# Side-chain swaps in a minibinder against ErpA

This site on ErpA, an iron-sulfur cluster insertion protein from Syntrophus, posed a mixed chemical problem. A binder had to pair with exposed strand backbone, cover aromatic and aliphatic side chains, and accommodate the charged arginines beside them.

Target sequence: MMILDVTEKADAAIRQFLENRTGSSTIRILRQNALGPGLAMVIDEPGEKDLTVTVRNIVFAINRDLLNKARPIRIDFVEYGGRKGFLLTSSLPTGGCG

Starting 83-residue minibinder: DVRIYSDGNIGFALGNYHYYYNKDTGRVYEYDVDTKKLRKVPKKDFSVTEKTDKNGNIYYQITLKDSDGKEKKADVLFVFKLQ

Every structure here was predicted, and every outcome was calculated from the modelled interface rather than measured.

Initially, binder D75, L77, L78's position (then F78) and F80 formed backbone hydrogen bonds along target I43, M41 and F86. Each variant was built on and compared with the current lead, beginning with the starting design.

## 1. Positions 76 and 80

The first variant combined V to L at position 76 with F to I at position 80. The valine had touched target V42, and the phenylalanine target V78, Y80 and R83 through G85. Predicted affinity decreased, and neither swap was kept. The complex could not be modelled reliably, so contacts offered no explanation.

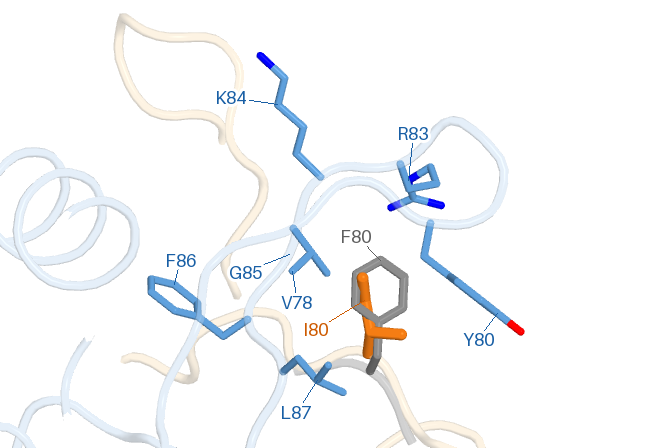
F to I at position 80 near target V78, Y80 and R83 through L87, with the old side chain gray, the new one orange and target residues blue. These views use one predicted model apiece and draw its polar contacts as dashes; some don't hold up in repeat predictions, and the text doesn't count them.

## 2. Position 76

V to A at position 76 shortened the side chain resting on target V42. The variant scored level with the current lead and was not adopted. Alanine only grazed target M41 and V42, suggesting that the valine's packing contributed little.

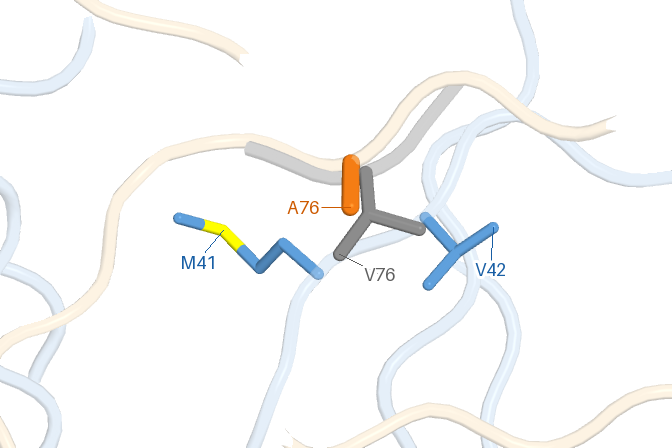
V to A at position 76, beside target M41 and V42.

## 3. Positions 57 and 78

N to I at position 57 accompanied F to L at position 78. The strand asparagine had contacted target F77, and the loop phenylalanine target K84 and G85. The modelled interaction became stronger, and this variant became the current lead.

Binder I57 reached target A13, F17 and F77, while L78 retained the contact with target G85 and the backbone bond to F86. Isoleucine plausibly suited that nonpolar patch better than an amide, although neither swap was tested alone.

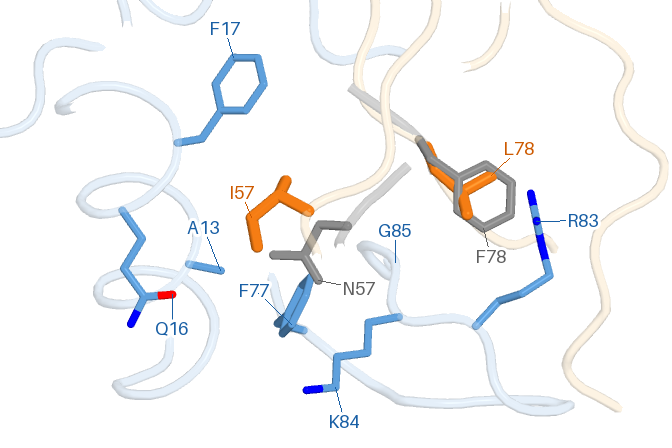
N to I at position 57 and F to L at position 78, with target A13, F17, F77, K84 and G85.

## 4. Position 5

Y to F at position 5 removed the hydroxyl from a first-strand residue that brushed target Y80. Predicted affinity was essentially unchanged, and tyrosine stayed. Phenylalanine made the same marginal contact, so the hydroxyl appeared unimportant.

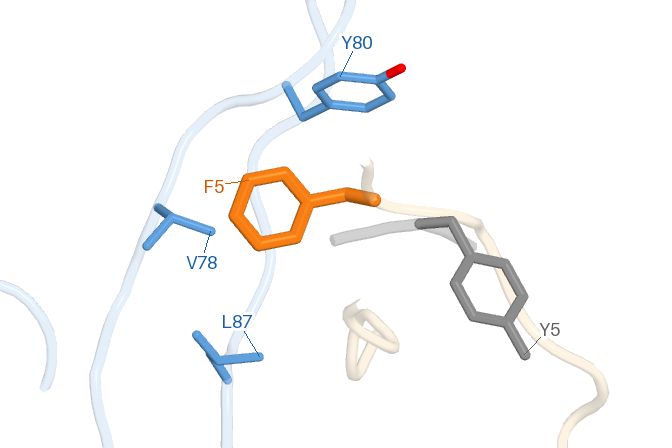
Y to F at position 5, near target V78, Y80 and L87.

## 5. Positions 58 and 80

I to A at position 58 trimmed a strand residue lying against target R83, while F to W at position 80 enlarged the ring beside target V78 and Y80. The variant scored far below the current lead and was discarded.

Binder A58 made no stable contact, and W80 lost target Y80. Target R83 also lost its salt bridge to binder E50 and hydrogen bond to binder Y60. Either swap could have disturbed the arrangement around this arginine.

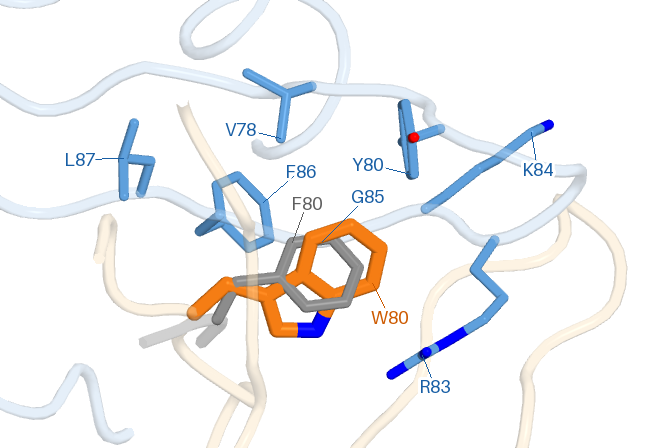
F to W at position 80, among target V78, Y80 and R83 through L87.

## 6. Position 80

F to I at position 80, now alone, replaced the loop ring spanning target V78, Y80 and R83 through G85. The modelled interaction weakened, so phenylalanine was retained. Isoleucine preserved the backbone bond to target F86 but packed only against G85. A short, branched side chain apparently could not cover the same surface as the flat ring.

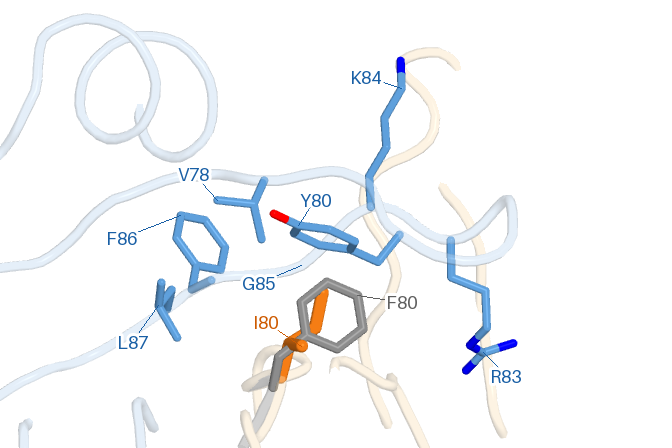
F to I at position 80, with target V78, Y80, G85 and F86.

## 7. Positions 4 and 78

I to W at position 4 was paired with L to W at position 78. The isoleucine had touched target Y80 and L87, and the leucine target G85. Predicted affinity fell, and both swaps were dropped.

Binder W4 kept only target Y80. Binder W78 spread across target R83 through G85 but lost the backbone bond to F86, suggesting that added bulk interfered with backbone pairing.

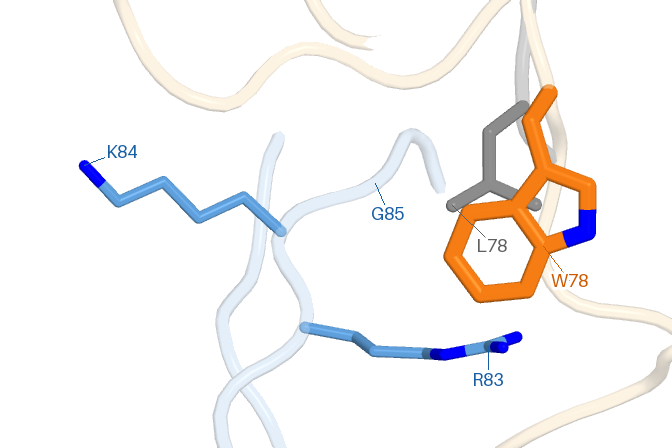
L to W at position 78, beside target R83, K84 and G85.

## 8. Positions 4 and 77

This variant carried I to Q at position 4, which had contacted target Y80 and L87, and L to M at position 77, which had contacted target F17, M41 and F86. It scored about the same as the current lead, which stayed in place.

Flexible methionine reproduced the leucine's contacts. Glutamine only skimmed target Y80, but binder Y5 now packed against target Y80 and L87, possibly compensating.

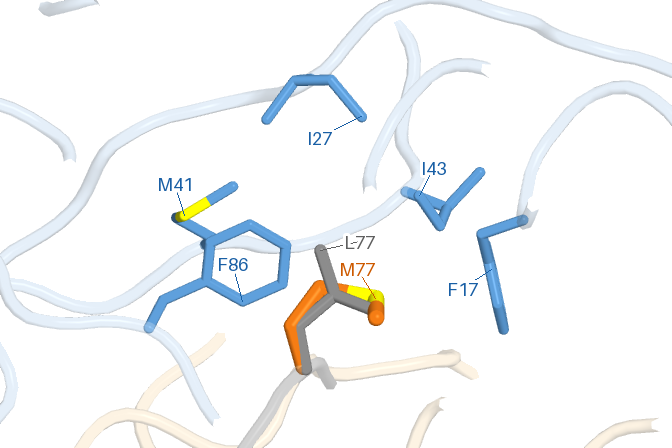
L to M at position 77, among target F17, M41 and F86.

## 9. Position 77

L to I at position 77 moved the branch point of the strand side chain nestled against target F17, M41 and F86. The modelled interaction became weaker, and leucine remained.

Isoleucine had the same partners, so its own contacts did not explain the result. Elsewhere, binder E50 and I58 disengaged from target R83, perhaps because branching next to the backbone shifted how the binder sat.

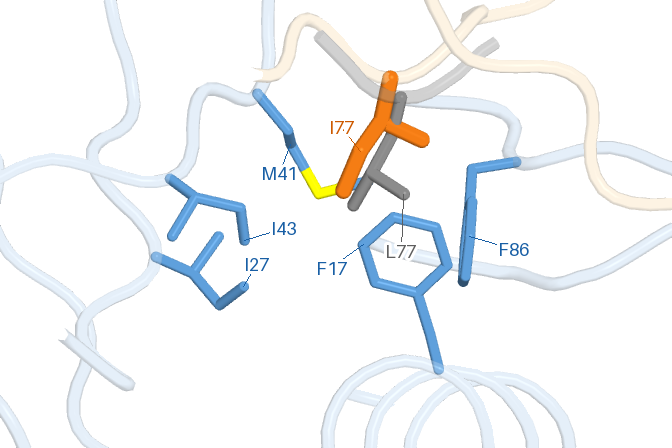
L to I at position 77, among target F17, M41 and F86.

## 10. Positions 78 and 81

L to A at position 78 came with K to H at position 81. The leucine had covered target G85, and the lysine had lightly touched target Q32. Predicted affinity decreased, and the pair was set aside.

Binder H81 hydrogen-bonded to target Q32, whereas A78 kept only its backbone bond to target F86. Uncovering the glycine was a plausible cost, though the histidine's effect could not be separated.

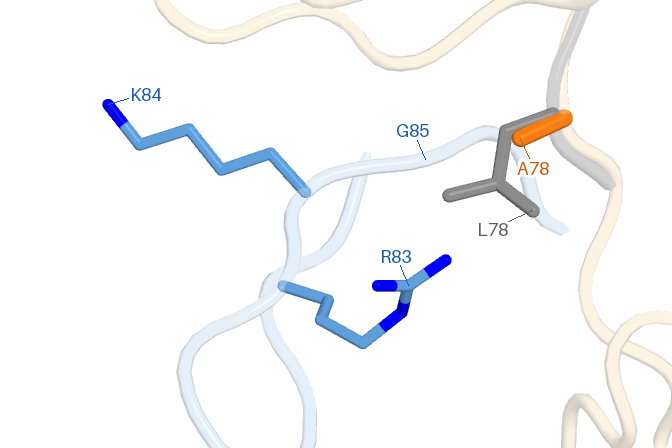
L to A at position 78, near target R83, K84 and G85.

## 11. Positions 59 and 78

Y to A at position 59 removed a ring lying against target F17, and L to Y at position 78 added one over target G85. The variant scored below the current lead and was not kept.

Binder A59 still touched target F17. Binder Y78 gained target R83, which binder F80 lost. Reduced coverage of target F17 or competition between the binder's rings could have been responsible.

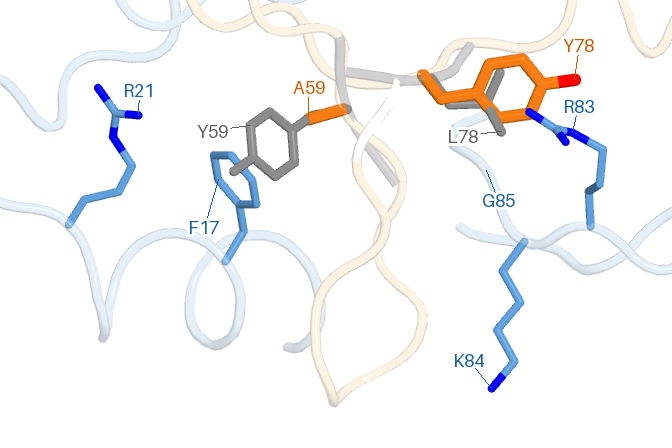
Y to A at position 59 and L to Y at position 78, with target F17, R21 and R83 through G85.

## 12. Positions 6 and 11

S to E at position 6 changed a loop residue with no stable partner, and G to Q at position 11 changed a strand residue grazing target Q32 and A40. Predicted affinity increased, and both swaps entered the current lead.

Binder E6 packed against target R83 and formed a salt bridge with it, although binder Y60 lost its hydrogen bond there. Binder Q11 lay against target Q32. Charge pairing, added packing or both probably accounted for the gain.

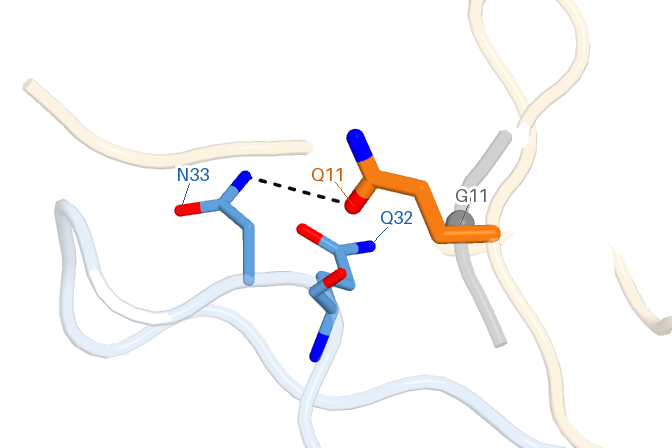
G to Q at position 11, beside target Q32 and N33.

## 13. Position 83

Q to N at position 83 shortened the binder's last residue, which had no lasting target contact. The modelled interaction held steady, and glutamine was retained. Asparagine likewise found no partner, consistent with a position outside the interface.

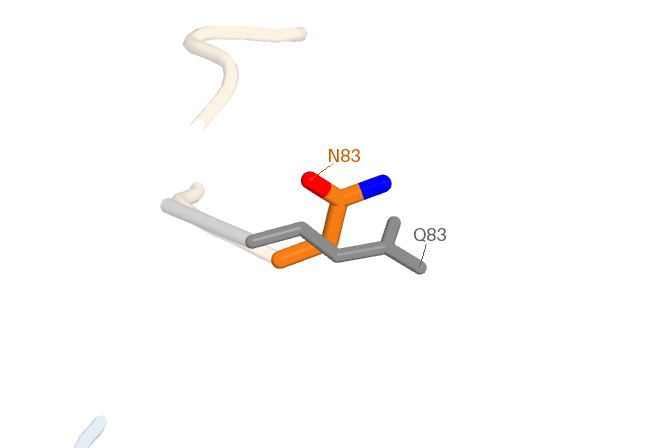
Q to N at position 83, with no target residue close enough to draw.

## 14. Position 20

Y to V at position 20 replaced a strand aromatic that, in the current lead, only brushed target Q32. Predicted affinity stayed about level, and the swap was not adopted. Valine made no persistent contact, suggesting that the ring had been dispensable.

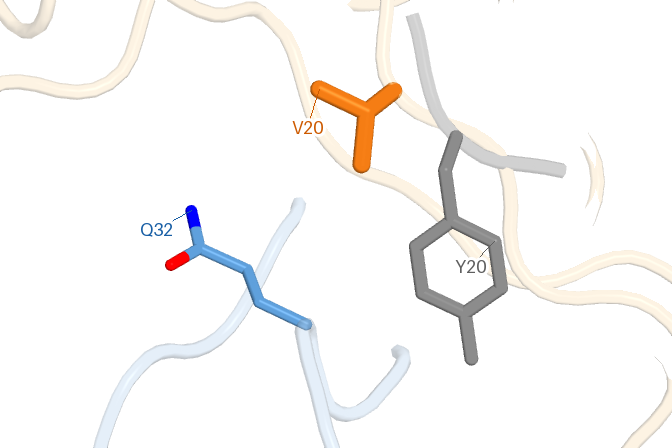
Y to V at position 20, near target Q32.

## 15. Position 76

V to S at position 76 put a small polar residue where valine had rested on target V42. The variant scored above the current lead and replaced it.

Serine itself scarcely contacted target M41 and V42. However, binder Q11 moved from target Q32 to L30 and A40, and the backbone of binder G15 gained a hydrogen bond to target R28. The benefit may therefore have been indirect. Alanine had been neutral in an earlier background, so small size alone was not an established cause.

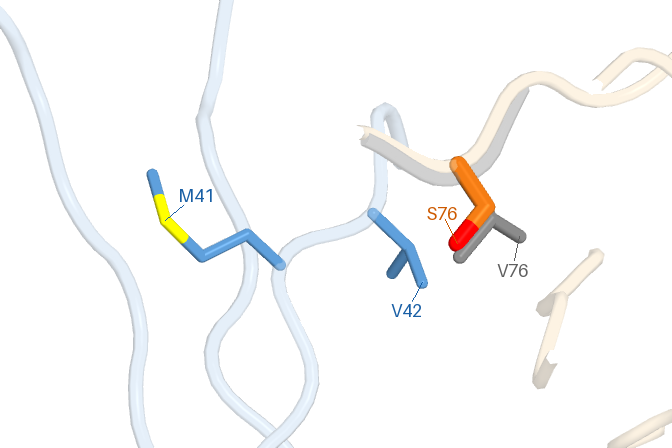
V to S at position 76, beside target M41 and V42.

## 16. Position 39

R to S at position 39 removed a positive charge from a strand site with no regular target partner. The modelled interaction was much the same, and arginine stayed. Serine also lay clear of the target, which probably explained the indifference.

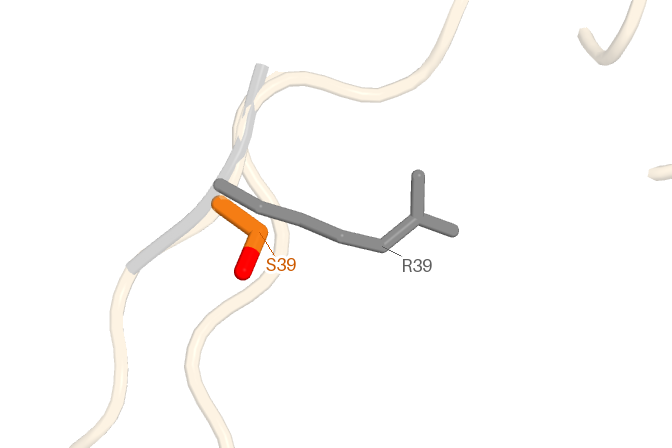
R to S at position 39, with no target residue in drawing range.

## 17. Positions 7 and 28

D to S at position 7, in a loop, was combined with V to A at position 28, in a strand. Neither original residue had consistently touched the target. The variant scored on a par with the current lead and was not carried forward. Both replacements also lacked stable contacts, suggesting little role at the interface.

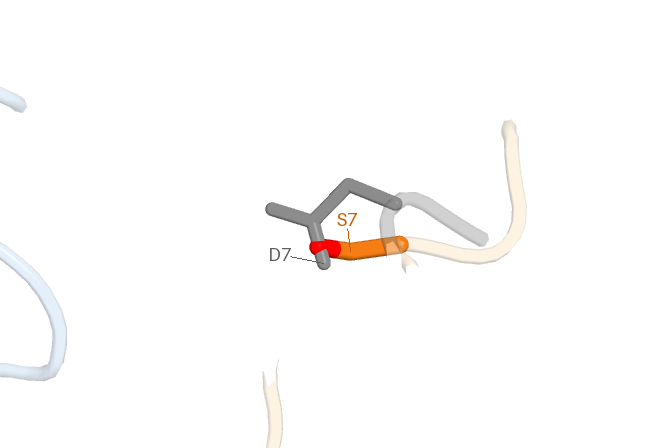
D to S at position 7, with no target residue near enough to show.

## 18. Positions 23 and 81

K to R at position 23 altered a loop residue without a steady partner, while K to H at position 81 replaced a lysine now hydrogen-bonded to target Q32. Predicted affinity decreased sharply, and both swaps were rejected.

Binder R23 remained unengaged, but H81 turned to target G38 and the backbone of L39. Binder E6 lost its packing on target R83, and binder G15 its bond to target D44. Histidine may have pulled the interface out of position, although it was never tested alone.

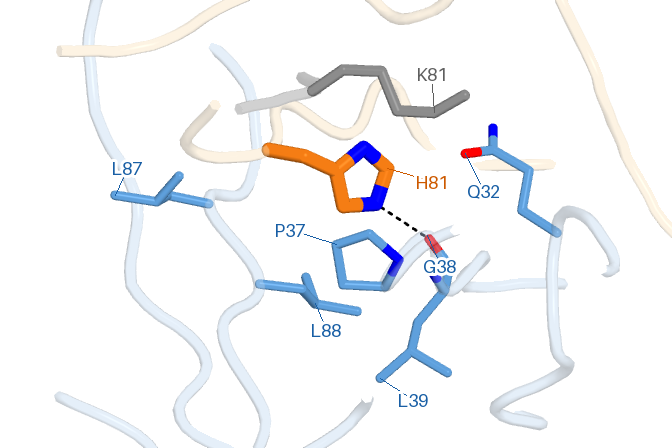
K to H at position 81, near target Q32, G38 and L39.

## The final design

Variant 15 was the best overall and scored far above the starting design, with a confidently predicted interface. It carried the new binder residues E6, Q11, I57, S76 and L78.

Final sequence: DVRIYEDGNIQFALGNYHYYYNKDTGRVYEYDVDTKKLRKVPKKDFSVTEKTDKNGIIYYQITLKDSDGKEKKADSLLVFKLQ

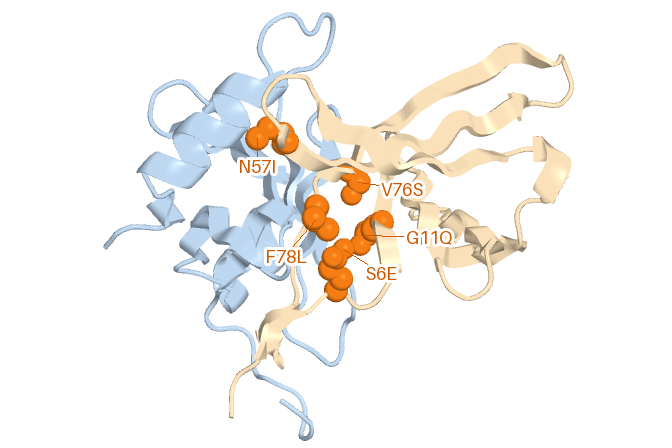
The final complex, with the target pale blue, the binder pale orange and side chains that differ from the start as orange spheres.

## What the target wants from a binder

The predictions favored backbone pairing between binder positions 75 through 80 and target M41, I43 and F86, supported by closely fitted nonpolar side chains. That meant leucine or methionine at binder position 77, leucine at 78, valine retained at 79 and phenylalanine at 80. Position 76 needed little packing and did best with serine.

Around this core, the favored design placed an aliphatic residue at 57 against target A13, F17 and F77, and glutamine at 11 against target L30 and A40. It surrounded target R83 with binder E6, E50, I58 and Y60. The gains at 57 and 78, and at 6 and 11, were established only as pairs.

The predictions disfavored isoleucine at 77 or 80. Paired swaps also cautioned, less conclusively, against tryptophan at 4 or 80, alanine or large aromatics at 78, alanine at 58 or 59, and histidine at 81.